A nanobody against an XRE-family helix-turn-helix domain

The surface covered by the starting nanobody centered on a helix near the target's N-terminus, where hydrophobic side chains lay among basic ones, and extended onto neighboring loops. The target was the XRE-family helix-turn-helix domain of a DNA-binding transcriptional regulator from Sphingobacteriaceae. Every structure and binding effect described here was computed, not measured.

Target sequence: MKIGHRLKIIRVLRKIEPIVMAEKLSISESTYRRYERNESEPTLSILYKIAEVFEIKIADLLDDEMNISLPCLLVGKKT

Starting nanobody: QVQLQESGGGLVQPGGSLRLSCAASGSTIKDYWIGWYRQDPGKGRELVALILTDGETLYAGSVKGRFTISRDNAKNTVYLEMSSLKPEDTAVYYCNAIDDTPYGRGDSFWGQGTQVTVSS

In silico complex, binder last:
């Protein structure tokens, strides 16, 4: 799986809008969305920032498998 | 807006198999990411399988090789085929549709759940 696709999966599962990612990374939304579409590759520095935003290790961000602890819905929020 | 109904749960012996179904109405399922989650009492929901709009699939490590997610757009239905079931797989299983839009945060729509019990 290409890295941009994986970024999108994690972002969507975490319920984060692309513009919020861009703001946290201090880049334009257009630049961020190009990363998700694999139209440009983020630098290692940007990948570390993304991993920080997602609260995961960068190694887990680069892993091809769904071994990342993905957030469940918060307990008690469904009521 | 999409509405989801799970079915196919039940009681099964360890090593057995079940197929869960997630039937959608109100919208076509082809435009959604569909996930299966499971939940033990008093705990949060764990994502076990996900199928994307392009057909790519992802599995939790605990179920990889035993569970298979698939989508039938003609029937507007997603399946979870579970094999080699273990007592640890006992849970309420929920289907979740995620609205995949370029600018959205991925709004979610949930079914009501179906109980799977694996008991020796």
């Amino acid at each position: 799986m290409k890295i941009g696709h994986r970024l999108k999966i994690i972002r969507v599962l975490r319920k984060i809008e692309p513009i919020v990612m861009a703001e946290k990374l201090s880049i334009s939304e257009s630049t961020y969305r190009r990363y998700e579409r694999n139209e440009s590759e983020p630098t290692l520095s940007i990948l570390y920032k993304i991993a920080e935003v997602f609260e995961i290790k960068i190694a887990d961000l680069l892993d091809d498998e769904m071994n990342i602890s993905l957030p469940c819905l918060l307990v008690g929020k469904k009521t | 807006q999409v509405q989801l109904q799970e079915s196919g749960g039940g009681l099964v012996q360890p090593g057995g198999s079940l197929r869960l179904s997630c039937a959608a109405s109100g919208s076509t399922i082809k435009d959604y990411w569909i996930g299966w989650y499971r939940q033990d009492p008093g705990k949060g929901r764990e994502l076990v399988a996900l199928i994307l709009t392009d057909g790519e699939t992802l599995y939790a490590g605990s179920v990889k090789g035993r569970f298979t997610i698939s989508r039938d757009n003609a029937k507007n239905t997603v399946y979870l085929e579970m094999s080699s079931l273990k007592p640890e797989d006992t849970a309420v299983y929920y289907c979740n549709a995620i609205d995949d839009t370029p600018y959205g945060r991925g709004d979610s729509f949930w079914g009501q759940g179906t109980q799977v019990t694996v008991s020796s």

Residues are numbered sequentially along each chain, without an antibody numbering scheme. The binder's W33 in CDR1 and L50 and L52 in CDR2 covered the target's I9, V12 and L13, while CDR3 reached the target's K8, R11, K15 and R33. Each mutant was made from the best design so far, called the working design, and compared with it.

The first mutant was Y59V/D100E. The binder's Y59, in CDR2, grazed target M66, and its D100, in CDR3, formed a salt bridge with target K8. This variant was predicted to bind about as well as the starting design and was set aside. V59 remained marginal, and E100 kept the bridge while packing against that lysine, so either acid apparently sufficed.

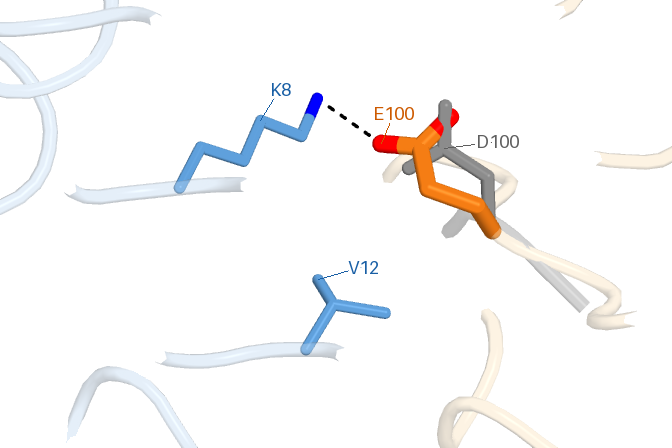
D100E beside target K8 and V12, with the old side chain gray, the new one orange and target residues blue. Throughout, dashed lines are the polar contacts of just the one model drawn; the text follows the consensus of the predictions, so the two can differ.

D100E/R105Q/S108R paired the longer acid with changes to binder R105, which lay against target K15, I16 and E17, and S108, which hydrogen-bonded to K15. The sequence bound with unchanged tightness in the model. Q105 and R108 found target backbone hydrogen bonds, but R108 put positive charge near target K15, and other CDR3 contacts disappeared. Gains and losses probably canceled.

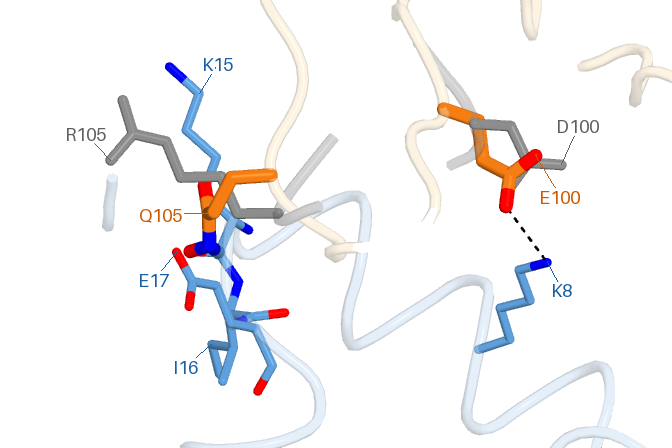
R105Q and D100E with target K8, K15, I16 and E17.

L50F/D100I enlarged the binder leucine resting on target L13 and removed the acid paired with target K8. Predicted recognition was poorer, and no reliable pose emerged. Crowding by the ring or the loss of a polar partner for the lysine could have been responsible.

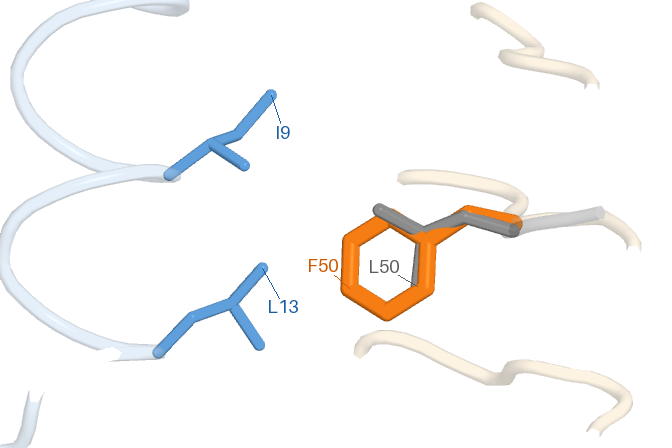
L50F with target I9 and L13.

E56K/I98L/G106E altered three binder sites. E56 in CDR2 touched target M1 and hydrogen-bonded to H5, I98 in CDR3 brushed target V12 and L13, and the G106 backbone bonded to target K15. The predicted outcome was a large loss of affinity, with no dependable placement. A lysine near an already basic helix may have hurt, although the three effects could not be separated.

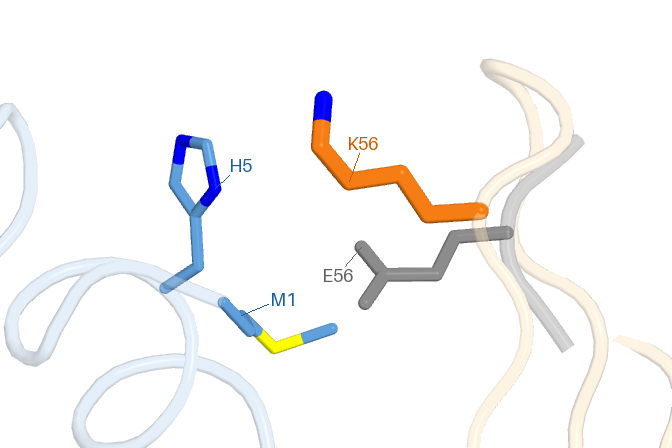
E56K with target M1 and H5.

W33K/G104D/G106D replaced the tryptophan covering target K8, I9 and V12, and the glycines whose backbones bonded to target R11 and K15. The binder was expected to track the working design closely. It adopted a different pose, with K33 on target H5, D104 paired with target K8, and D106 paired with target R11 but close to the like-charged E17. New salt bridges seemingly offset the lost packing, without earning the mutant a place.

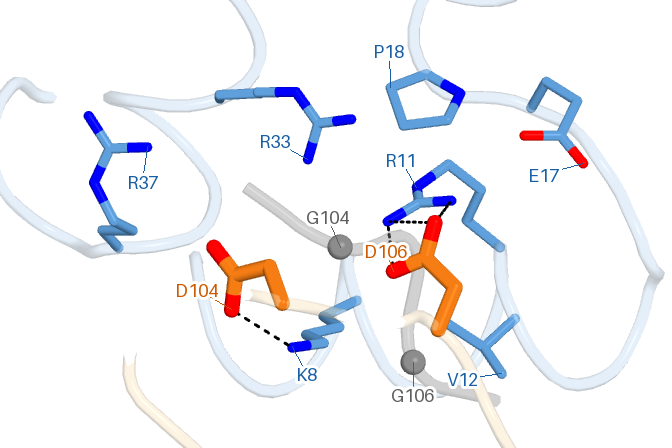
G106D and G104D near target K8, R11, V12 and E17, with the old binder laid onto the new pose.

L52D/P102M/G104M changed the leucine packed against target H5 and I9, a CDR3 proline skimming target P18 and R33, and the glycine bonded to target R11. The complex was predicted to form less readily, and its geometry was uncertain. Aspartate is a poor partner for isoleucine, and replacing proline and glycine might also have reshaped the loop.

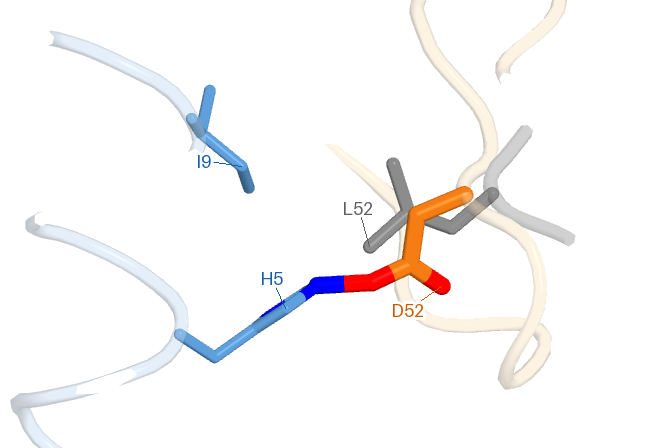
L52D with target H5 and I9.

W33D/Y103S removed two binder aromatics, the tryptophan on the target helix and the CDR3 tyrosine that packed and hydrogen-bonded against target R33. This variant was a much weaker binder in the prediction and could not be placed with confidence. A small acid would plausibly cover target I9 and V12 badly, though the serine might have contributed.

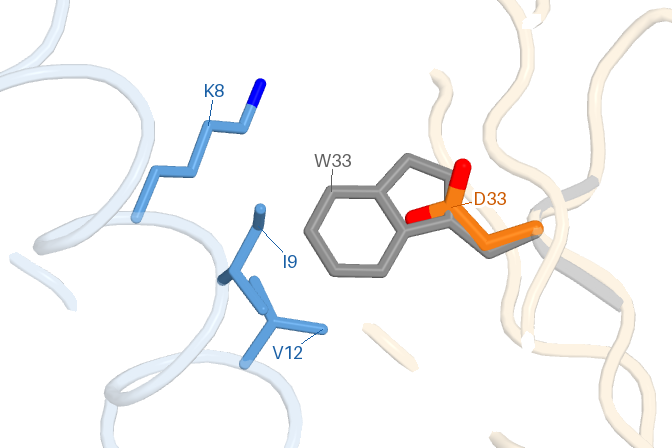
W33D with target K8, I9 and V12, the variant laid onto the earlier design's pose.

I98F/G104R put large side chains in place of the isoleucine bordering target V12 and L13 and the glycine bonded to target R11. The sequence was computed to bind far more loosely, with no trustworthy pose. The ring may have lacked room, and arginine added positive charge facing a largely basic surface.

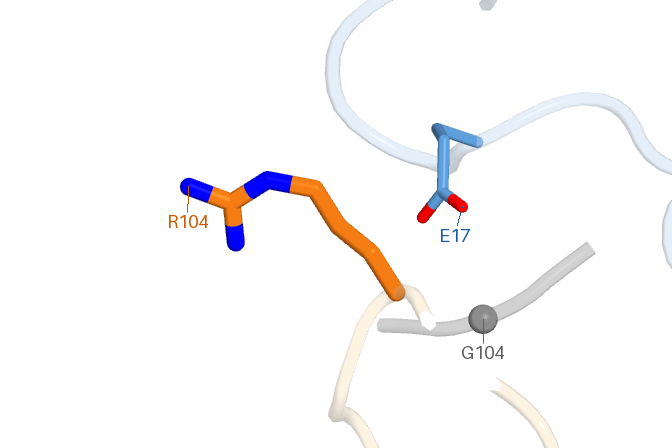
G104R with target E17.

W33I/L52S/I98Y changed three binder residues along the helix, which between them touched target H5, K8, I9, V12 and L13. Modelled recognition was much poorer, and the binding mode was unresolved. Shrinking two hydrophobic side chains while enlarging a third probably spoiled the fit.

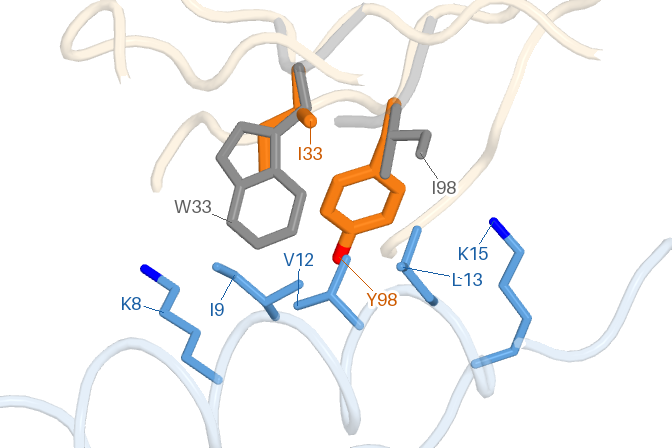
W33I and I98Y near target K8, I9, V12 and L13, the variant laid onto the earlier design's pose.

L50E/L52I replaced the CDR2 leucines, the first on target L13 and the second on target H5 and I9. The predicted outcome was essentially no change in affinity, and the starting design stayed. The pose shifted, bringing E50 onto target I9 and leaving I52 on H5, while binder framework residue Y37 reached target L13 and L70. That packing may have compensated for contacts lost by binder W33 and CDR3.

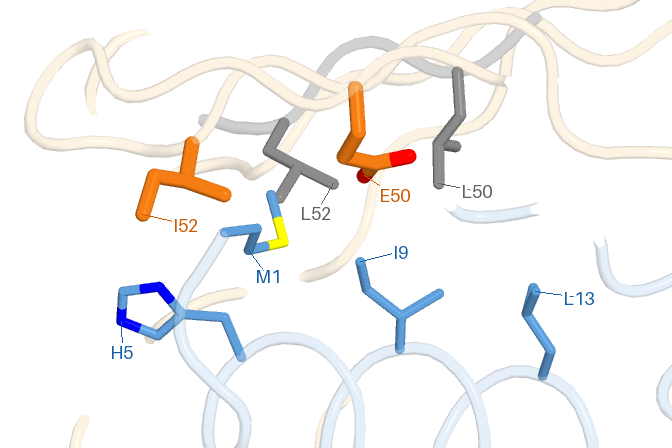
L52I and L50E with target M1, H5, I9 and L13.

Y103S/G106Q exchanged the tyrosine on target R33 and the glycine bonded to target K15. The binder was expected to keep pace with the working design. S103 scarcely reached the arginine, but the binder's P102 backbone bonded to it, and Q106 packed on target V12. The tyrosine thus looked dispensable, pointing toward W33D as the likelier cause of the earlier W33D/Y103S result.

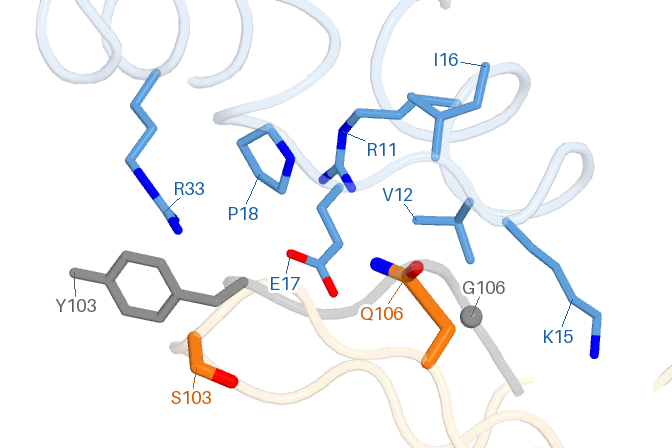
G106Q and Y103S near target V12, K15 and R33.

D100E/G106I lengthened the acid paired with target K8 and replaced the glycine at target K15. The complex was predicted to form more readily, and this became the working design. E100 kept its bridge, both new side chains packed on target V12, and I106 also lay against K15. Binder L47 and L58 gained contacts with target L13 and I68, and P102 bonded to target R33, though some other contacts lapsed. Since D100E had appeared in two neutral mutants, added hydrophobic packing by I106 was a reasonable but unisolated explanation.

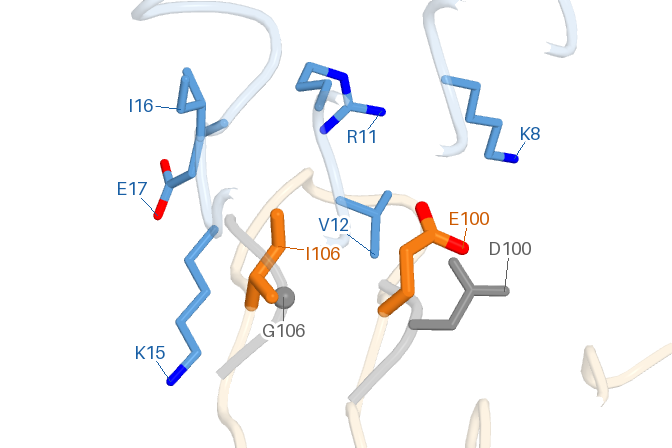
G106I and D100E near target K8, V12 and K15, with the old binder laid onto the new pose.

P102L/G104L replaced the proline now bonded through its backbone to target R33 and the glycine now only near target E17, P18 and R33. The variant was a weaker predicted binder. The pose moved, L102 made no lasting contact, and L104 hardly touched E17. Proline's rigidity and glycine's backbone freedom may have helped position the loop.

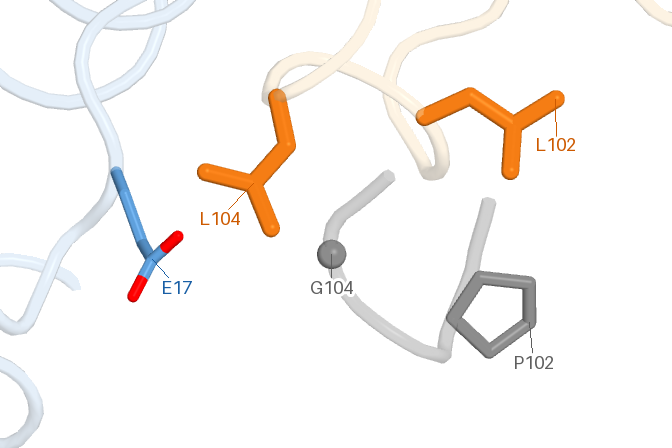
G104L and P102L with target E17, the old binder laid onto the new pose.

L50Y/I98Y introduced tyrosines for the binder leucine on target L13 and the isoleucine beside target V12 and L13. The sequence bound far more loosely in the model and had no credible pose. Every mutant altering I98, even to leucine, had fared very badly. Its contacts were too light to explain this, so it may have supported the binder's own structure, although it was never changed alone.

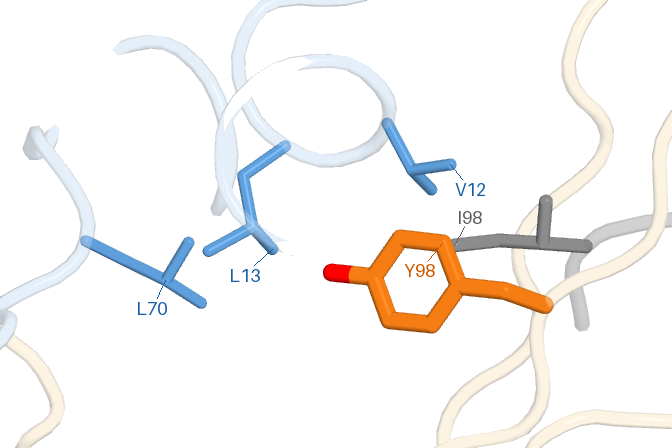
I98Y with target V12, L13 and L70.

R105P/I106Q changed an arginine that now only grazed target E17 and the isoleucine on target V12 and K15. Predicted recognition was poorer than in the working design. P105 packed on E17 and Q106 kept K15, but the V12 contact vanished, as did binder L58's contact with target I68. Reduced hydrophobic coverage or a stiffened loop could account for it.

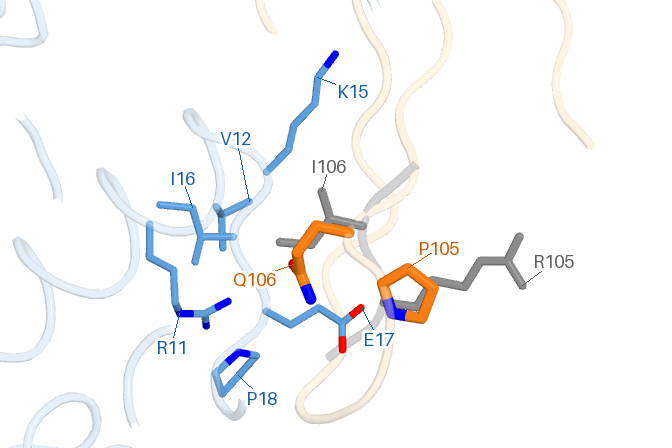
I106Q and R105P near target V12, K15 and E17.

D54S/E100Y/S108D altered a CDR2 aspartate with no regular target contact, the glutamate on target K8 and V12, and the serine bonded to target K15. The predicted outcome was a gain of affinity, and all three substitutions were carried forward. S54 stayed clear of the target, Y100 hydrogen-bonded to K8 and packed on K8 and V12, and D108 formed a salt bridge with K15. A lysine offers both a greasy stem and a charged tip, and the tyrosine and aspartate probably exploited both, in unknown shares.

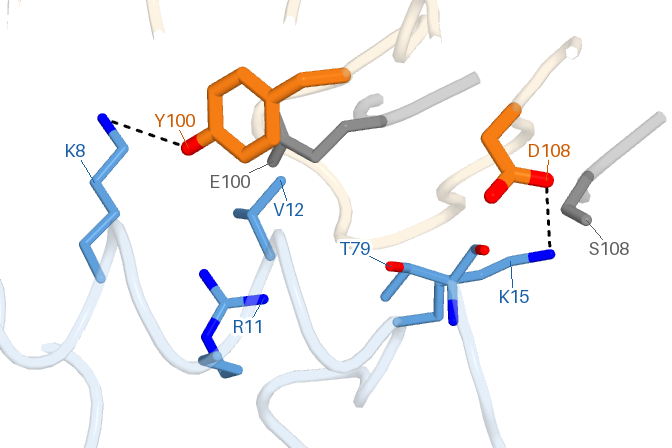
E100Y and S108D near target K8, V12 and K15.

L50E/G104A/R105S changed the leucine on target L13 and two CDR3 residues lightly touching target E17. The binder was expected to underperform the working design. In a shifted pose, E50 still lay on L13 and the binder framework reached target L74 and V75, but binder P102 lost its bond to target R33. That loss, or an acid against leucine, may have mattered, though L50E had been tolerated alongside L52I.

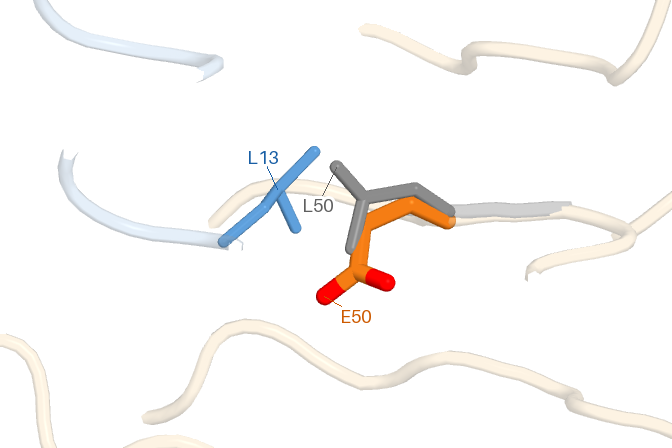
L50E with target L13, the old binder laid onto the new pose.

Y59V/G104E/I106L replaced a tyrosine now backbone-bonded to target M66, the glycine near target E17 and P18, and the isoleucine on target V12 and K15. The complex was computed to form less readily. Yet V59 made backbone bonds to target I68 and L70, E104 bridged target R11 and R33, and L106 kept its packing and added target I16. Binder P102 again lost target R33, but the contacts did not otherwise explain the decline.

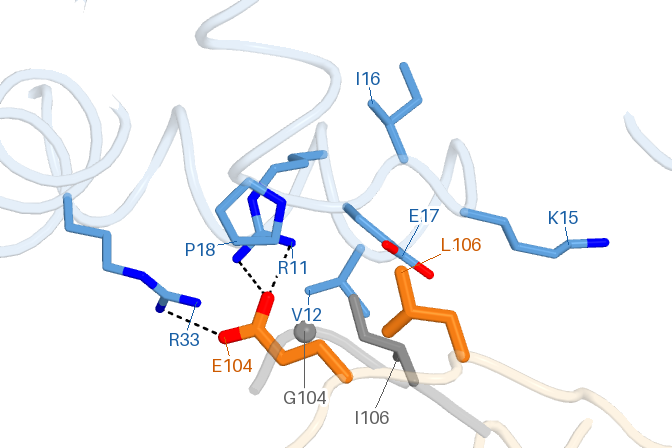
I106L and G104E near target R11, V12, K15 and R33.

T28S/Y103S changed a CDR1 threonine without a consistent target contact and the tyrosine that by now only brushed target R33. This variant was a stronger predicted binder and became the working design. S28 remained out of contact, while S103 made a backbone hydrogen bond to R33. The pose shifted, and binder framework residues R45 and L47 engaged target V75 and I68. The smaller residue may have let CDR3 settle, but only in this setting, since earlier Y103S mutants had not gained and T28S was not tested separately.

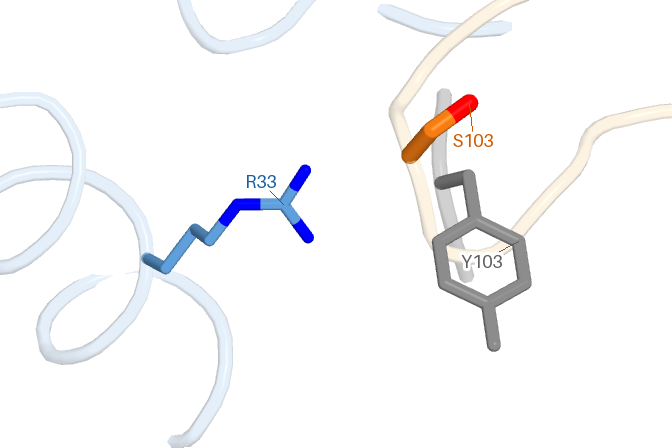
Y103S with target R33.

That mutant was the best overall. It carried T28S/D54S/D100Y/Y103S/G106I/S108D relative to the start and was predicted to bind far better, through a confidently modelled interface.

Final nanobody: QVQLQESGGGLVQPGGSLRLSCAASGSSIKDYWIGWYRQDPGKGRELVALILTSGETLYAGSVKGRFTISRDNAKNTVYLEMSSLKPEDTAVYYCNAIDYTPSGRIDDFWGQGTQVTVSS

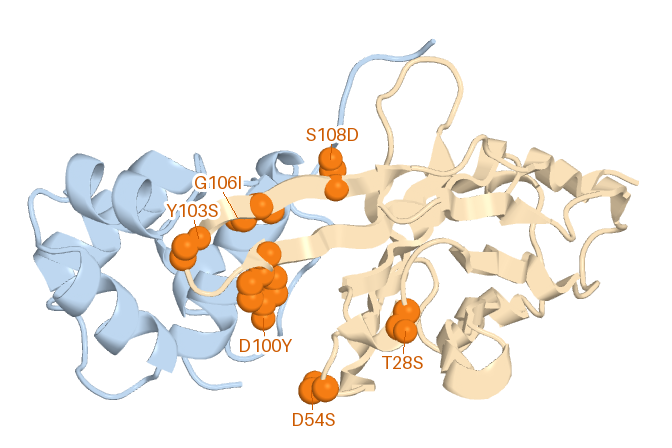
The final complex, with the target pale blue, the binder pale orange and side chains that differ from the start as orange spheres.

The predictions favored hydrophobic coverage of target I9, V12 and L13 by the binder's W33, L50 and L52, with L47 and L58 extending it toward target M66 and I68. Binder Y37, R45 and W110 packed on target V75. Around this patch, binder E56 bonded to target H5 and K64 paired with target E65. The target's lysines suited partners for both stem and tip: tyrosine at binder position 100 for K8, and isoleucine at 106 with aspartate at 108 for K15. Target R33 was held by backbone hydrogen bonds from binder P102 and a small residue at 103.

The predictions disfavored mutants that replaced binder I98 or P102, put aromatics at 50, or placed small polar residues at 52. No mutant replacing W33 or G104 improved, even when it gained salt bridges. Because substitutions always came in groups, these were tendencies of combinations, and what they favored most was an intact hydrophobic center with CDR3 fitted to the basic residues at its rim.